# Nanobody mutants against a Pseudonocardia zinc-finger domain-containing protein

A helix-borne glutamate, surrounded by the nanobody's CDR3 loop, lay at the centre of the site on this target, a zinc-finger domain-containing protein from Pseudonocardia. All structures and binding outcomes here were computed, not measured.

Target sequence: MSLVAVLAEMPDLLERTISEHAPDHLGQCRECRDSSGVSAPWPCMMREMADEASDIRRGGLPGTYGGRHRPLRSVRV

Starting nanobody: QLQLVESGGGLVQAGGSMRLSCAASRNIRFSLMGWHRQAPGKQRELVAKIEGGSTDLADSVKGRFTISRDNTKNTVYLQMNSLKVEDTAVYYCAAVLRFSNREFWGQGTQVTVSS

Predicted structure:
Amino acid sequence: MSLVAVLAEMPDLLERTISEHAPDHLGQCRECRDSSGVSAPWPCMMREMADEASDIRRGGLPGTYGGRHRPLRSVRV
Amino acid sequence: QLQLVESGGGLVQAGGSMRLSCAASRNIRFSLMGWHRQAPGKQRELVAKIEGGSTDLADSVKGRFTISRDNTKNTVYLQMNSLKVEDTAVYYCAAVLRFSNREFWGQGTQVTVSS
């Protein structure tokens, strides 16, 4: 089970993750810091995963349920 | 939930130019973004895509169209030059998310090229 799927199954953890991984006034993540105290740029990886988990919890979207399309990632233009 | 809204379509004469915008409801910096189009009676086709700094365009629009992204505005653009009647279609913005690979689509914007 991926971390995105775990977050989607745990709404309290998901809400906490979104709240903690928010941008500061400089566009950096308030929560993510390395051992030197340097903040990660916004959006951080945890916030991206949390936003995607929120999409899963909210269900279908136009084009996701009603239309099958070739995946953009696998298509050469 | 991620929402995409296209704008900028309308009527334009052949040989003209038009810029489409796709506004995303959240940051799309790491998403694969694309423009598709569907002409009347035809299947939807990929026109252009952008992922990171890499862009690709369909052969039918190379040299005429350009895709770009402004991450500070969460917006993807399709610049269309030297428009042809054959470019007439509804243009759709699409996103593929980095971790889930879920696809999101806008409602579309009509582009009509008259001769």
């Amino acid at each position: 089970m991926s971390l995105v799927a775990v977050l989607a199954e745990m709404p309290d953890l998901l809400e906490r993750t979104i709240s903690e991984h928010a941008p500061d006034h400089l566009g950096q993540c308030r929560e993510c810091r390395d051992s030197s105290g340097v903040s990660a740029p916004w959006p951080c990886m945890m916030r991206e995963m949390a936003d995607e988990a929120s999409d899963i919890r909210r269900g279908g979207l136009p084009g996701t349920y009603g239309g099958r399309h070739r995946p953009l990632r696998s298509v050469r233009v | 939930q991620l929402q995409l809204v296209e704008s900028g379509g309308g009527l334009v004469q052949a040989g003209g130019s038009m810029r489409l915008s796709c506004a995303a409801s959240r940051n799309i910096r790491f998403s694969l973004m694309g423009w598709h189009r569907q002409a009347p009676g035809k299947q939807r086709e990929l026109v252009a895509k952008i992922e990171g700094g890499s862009t690709d365009l369909a052969d039918s629009v190379k040299g005429r169209f350009t895709i770009s992204r402004d991450n500070t505005k969460n917006t993807v653009y399709l610049q269309m030059n030297s428009l042809k009647v054959e470019d007439t279609a509804v243009y759709y913005c699409a996103a593929v998310l980095r971790f889930s690979n879920r696809e999101f689509w806008g409602q579309g914007t009509q582009v009509t090229v008259s001769s």

Numbering is sequential along each chain and follows no antibody scheme. The glutamate, target E52, met binder residues L97 to S100, with the target's acidic E48, D51 and D55 nearby.

## 1. F30R and A58M

Binder F30, in CDR1, rested against target E48, while A58, in CDR2, had no stable contact. Relative to the starting design, this mutant's predicted affinity was raised, and both mutations were carried forward. R30 formed a salt bridge with E48, and M58 only grazed target V77. A positive charge probably suited the glutamate better than an aromatic ring, though this mutant alone could not separate the two mutations.

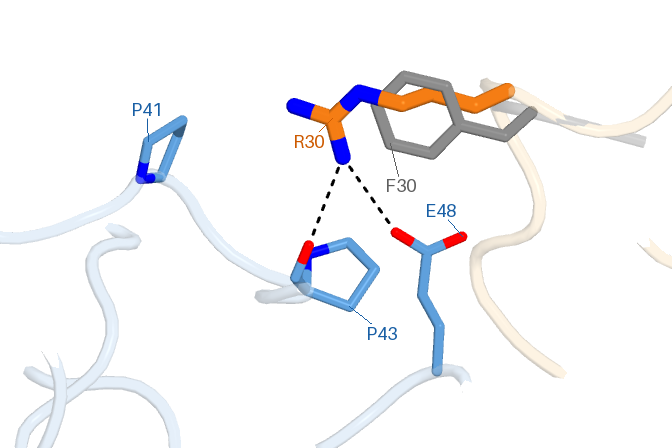
F30R near target P41, P43 and E48, with the old side chain in gray, the new one in orange and target residues in blue. The close-ups each come from a single predicted structure, whose polar contacts are dashed; the description keeps to bonds found in a majority of the models.

## 2. L32I

Binder L32, in CDR1, lay against target L72 and R73. Predicted affinity went down compared with the best design so far. Isoleucine kept both neighbours, but salt bridges from binder E51 to target R73 and binder R98 to target E48 disappeared. Branching closer to the backbone may have disturbed the surrounding loops.

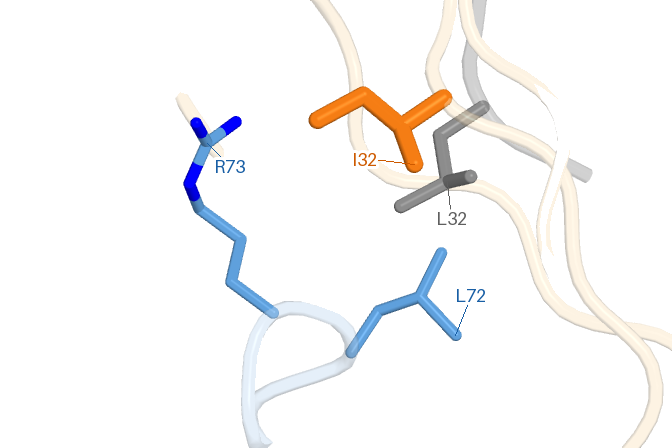
L32I beside target L72 and R73.

## 3. G34F and L97K

Binder G34, in CDR1, brushed target L72, and L97, in CDR3, leaned on target E52. The modelled interaction suffered. F34 settled against L72, and K97 stayed on E52 without forming a salt bridge, while binder R26 lost its hold on target D51. The added bulk or the new charge may have strained nearby contacts.

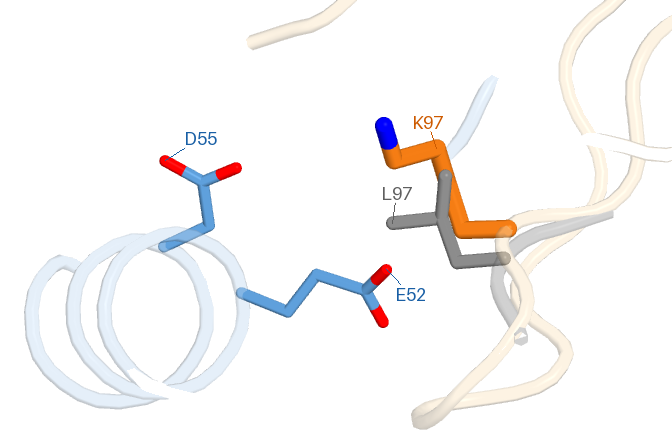
L97K beside target E52 and D55.

## 4. M33W and R102Y

Binder M33, in CDR1, scarcely reached target L72, and R102, in CDR3, hydrogen-bonded to the backbone of target G60. This mutant was predicted to hold the target more loosely than the best design so far. W33 found no stable partner, and Y102 lay against target I56 and H69. The binder shifted and lost its salt bridges from R26 to target D51 and R30 to target E48, perhaps to accommodate one or both rings.

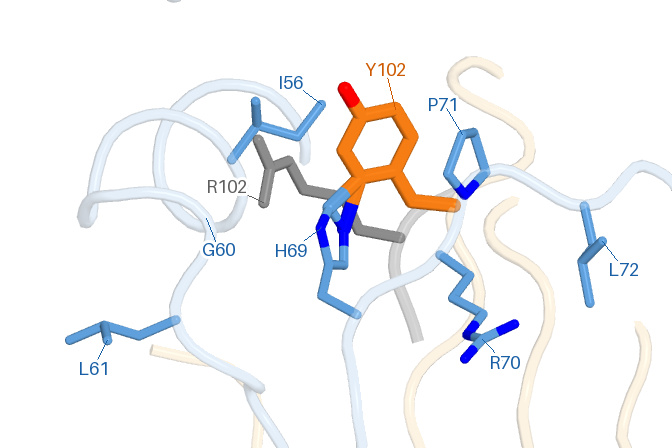
R102Y with target residues including I56, G60 and H69.

## 5. R102L

Binder R102, with its hydrogen bond to target G60, was now replaced alone. The interface was predicted to bind better, and R102L joined the best design so far. Leucine nestled among target D55, I56, G60, L61 and P62, and binder S100 gained packing against target E52 and I56. This largely nonpolar corner, where a helix gives way to a loop, probably rewarded a fitted hydrocarbon side chain more than a hydrogen bond.

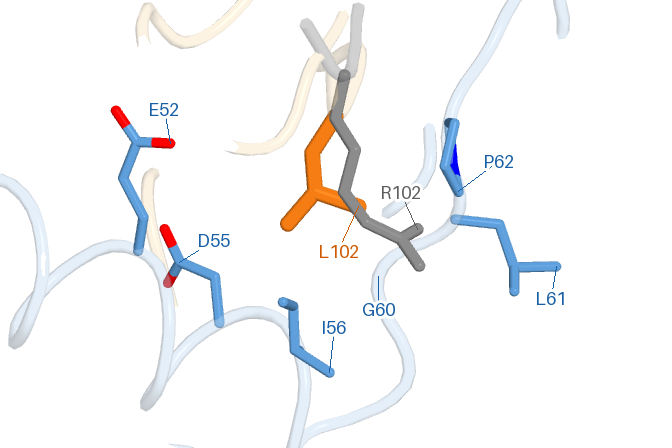
R102L among target E52, D55, I56, G60, L61 and P62.

## 6. R30F

Binder R30, which paired with target E48 and hydrogen-bonded to the backbone of target P43, reverted to phenylalanine. The complex showed impaired predicted binding. The ring touched E48 but could make neither polar bond. This single mutation supported a preference for arginine at position 30, independent of any contribution from M58.

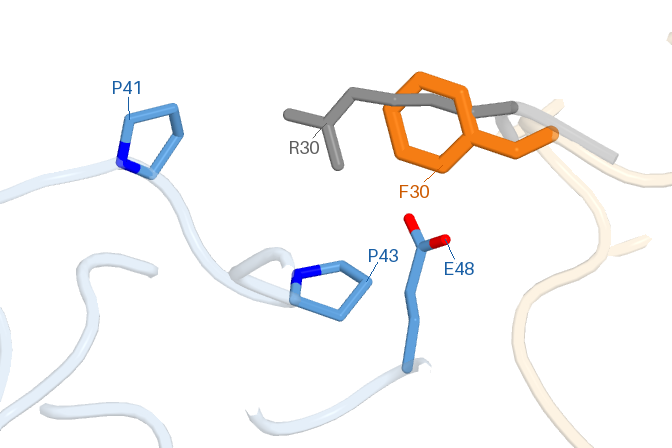
R30F near target P41, P43 and E48.

## 7. N27M and L102V

Binder N27, in CDR1, sat against target P43, and L102 filled the corner around target I56. Predicted affinity was sharply lowered relative to the best design so far. M27 still touched P43, while V102 kept target I56 and P62 but no longer reached D55, G60 or L61. Valine was plausibly too short, although the methionine may have shared the blame.

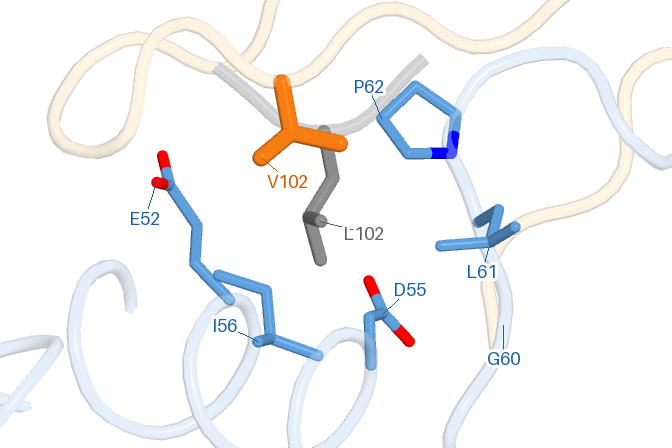
L102V among target E52, D55, I56, G60, L61 and P62.

## 8. G34F and F104Y

Binder G34 had no persistent contact at this stage, and F104, in CDR3, rested on target D55. Computed affinity for this mutant fell. F34 reached target Y65 and Y104 hydrogen-bonded to D55, but the binder moved, losing the bond from its L2 backbone to D55 and the salt bridge from its R26 to target D51. The new contacts apparently did not repay those losses.

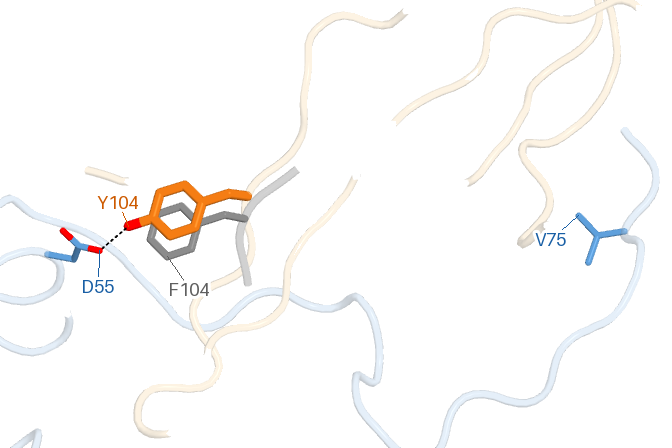
F104Y with target D55 and V75.

## 9. V96W and L97H

In CDR3, binder V96 had no regular partner, while L97 touched target E52. The predicted interaction with the target suffered. W96 met target L72, and H97 kept E52 while adding a hydrogen bond to target D55. However, the binder changed position, and its S100 no longer pressed against target E52 and I56. The larger side chains may have unseated the centre of the loop.

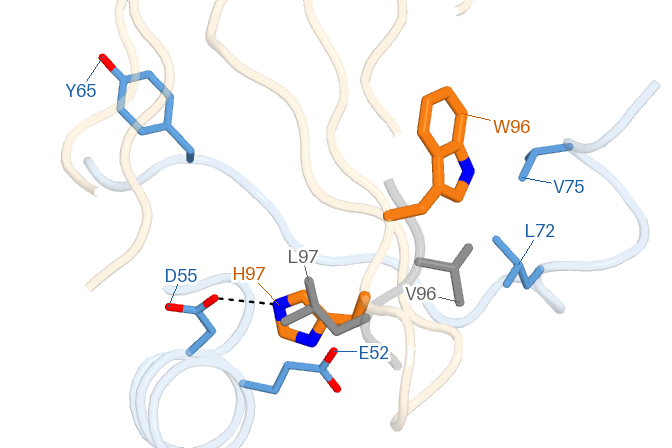
V96W and L97H with target E52, D55, Y65, L72 and V75.

## 10. N27S and L32F

Binder N27 touched target P43, while L32 by now had no lasting contact. This mutant was expected to hold the target about as tightly as the best design so far, and it was not carried forward. S27 stayed on P43, and F32 reached target Y65 and R68 as the binder shifted. Those gains may have been offset by losses, including the salt bridge from binder R98 to target E48.

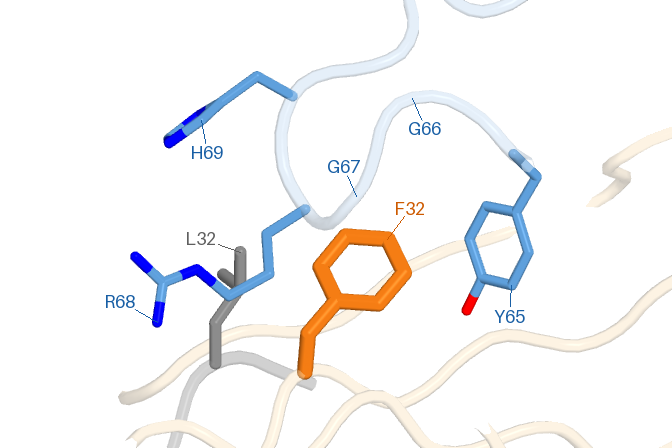
L32F beside the target stretch from Y65 to H69.

## 11. F104Y

Binder F104, lying on target D55, gained a hydroxyl group with no accompanying mutation. The modelled interface bound worse. Y104 kept the packing and hydrogen-bonded to D55, but as in mutant 8 the binder moved, and its L2 and R26 lost bonds to target D55 and D51 respectively. The hydroxyl may have competed for an aspartate that already had good partners.

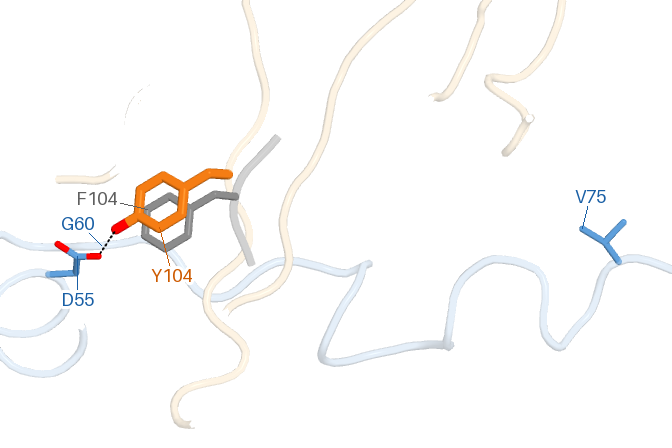
F104Y with target D55, G60 and V75.

## 12. L97A

Binder L97, which leaned on target E52, was trimmed to alanine. The complex showed severely impaired predicted binding. A97 still touched E52, but binder S100 lost its packing there, and the salt bridge from binder R26 to target D51 broke. Leucine's bulk probably braced the surrounding contacts. Its nonpolar character may have mattered too, since the double mutants carrying lysine or histidine here also fared worse.

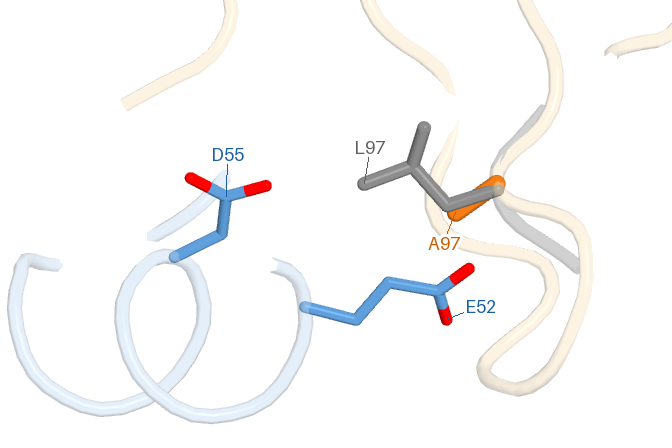
L97A beside target E52 and D55.

## 13. G34K and K49R

Neither binder G34 nor K49, in CDR2, consistently touched the target in the best design so far. This mutant's predicted affinity was greatly lowered. The new side chains found no stable partners either, yet the binder shifted and lost contacts with target D51, E52 and D55. Direct contacts did not explain the result. Every mutant that replaced G34 did worse, hinting at limited room there, but none changed it alone.

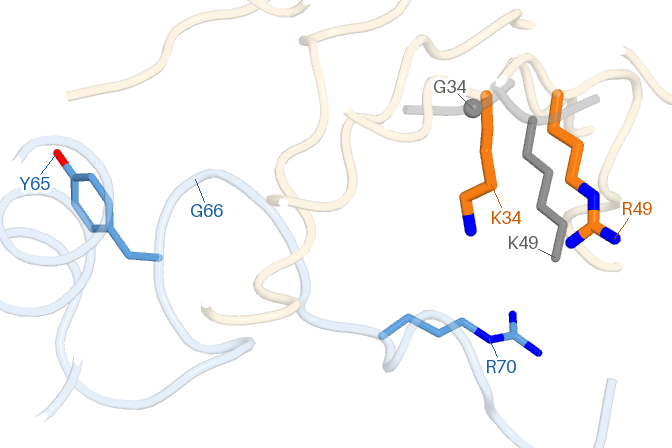
G34K and K49R with target Y65, G66 and R70.

## 14. R26G

Binder R26, in CDR1, formed salt bridges with target D51 and D55. Predicted affinity went down steeply. Glycine only skimmed D55, the binder moved, and its L2 and N27 lost their contacts with target D55 and P43 respectively. The arginine likely anchored this edge of the interface by spanning aspartates one helical turn apart, and glycine may also have loosened the loop.

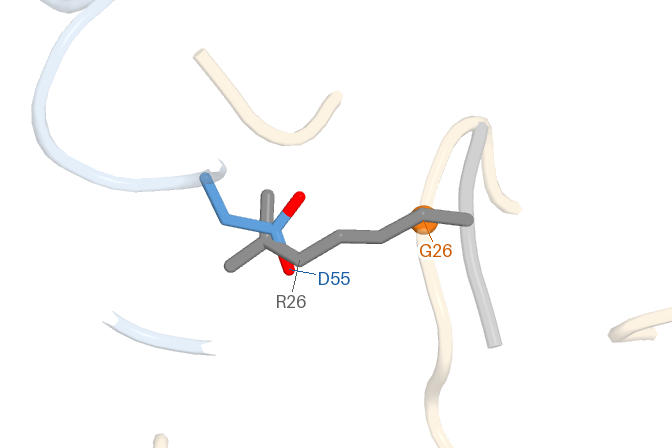
R26G near target D55, with the old binder laid onto the new pose.

## 15. R26Y and L32Y

Binder R26, which bridged target D51 and D55, and L32, which had no stable partner, both became tyrosine. The computed interaction suffered badly. Y26 hardly reached D55, and Y32 made no lasting contact. In the rearranged complex, binder R30 paired with D55 instead. The result was consistent with a need for charge as well as size at position 26, though L32Y may have contributed.

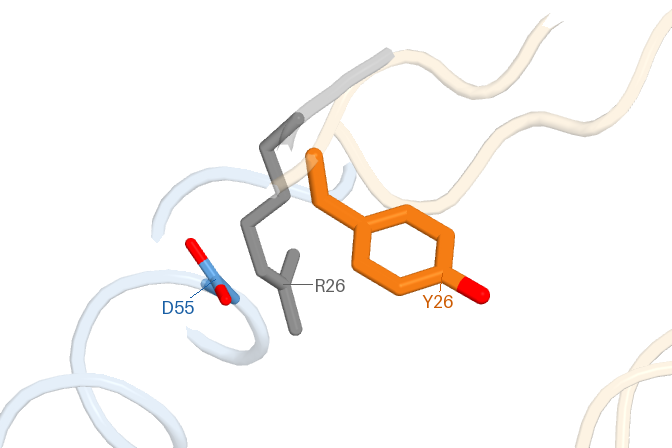
R26Y near target D55, with the old binder superimposed on the new pose.

## 16. N27P and L32I

Binder N27 rested on target P43, and L32 remained without a regular contact. This mutant was predicted to hold the target more tightly than the best design so far, and both mutations were kept. P27 lay against target W42 as well as P43, while I32 only brushed target V75. As the binder shifted, its R29 backbone bonded to target E48 and its R30 settled on target M45 and E48, although its R98 lost the salt bridge to E48. Proline may have stiffened CDR1 in a useful shape while offering a nonpolar surface to the tryptophan. L32I alone had hurt an earlier design, but neither mutation was isolated in this one.

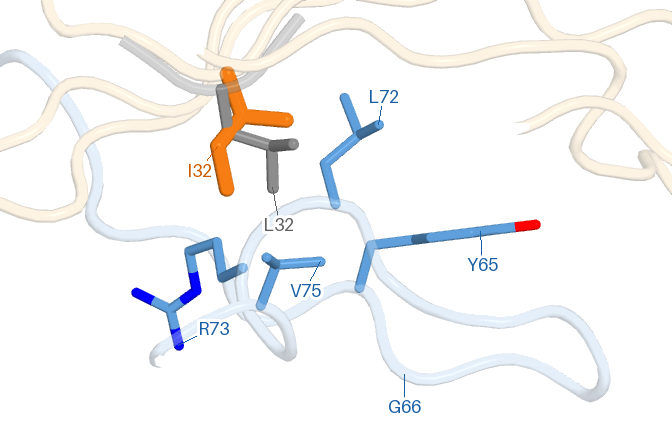
L32I with target Y65, G66, L72, R73 and V75.

## The final design and what the target favored

Mutant 16 was the best overall. It carried N27P, F30R, L32I, A58M and R102L, had a confidently modelled interface, and was predicted to bind far better than the starting nanobody.

Final sequence: QLQLVESGGGLVQAGGSMRLSCAASRPIRRSIMGWHRQAPGKQRELVAKIEGGSTDLMDSVKGRFTISRDNTKNTVYLQMNSLKVEDTAVYYCAAVLRFSNLEFWGQGTQVTVSS

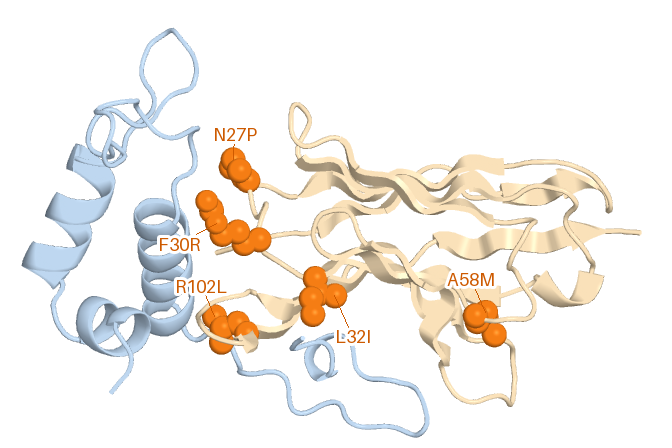
The whole final complex, with the target in pale blue, the binder in pale orange and the side chains that differ from the start as orange spheres.

The predictions favored arginines placed against the target's acidic helix: binder R26 for target D51 and D55, and binder R30 for target E48. In CDR3 they favored nonpolar side chains of matching size, with leucine at 97 against target E52, leucine at 102 in the corner around target I56, L61 and P62, and phenylalanine over tyrosine at 104. Binder R98, F99 and S100 hydrogen-bonded to E52 in both the starting and final designs but were never varied. Proline at 27 was favored in combination with isoleucine at 32, while the value of M58 remained unresolved.

The predictions argued against removing either arginine, shortening either CDR3 leucine and, less certainly, enlarging binder G34. Extra positive charge was not enough in itself, and new rings or hydrogen bonds tended not to pay when they came at the cost of existing contacts along the acidic helix.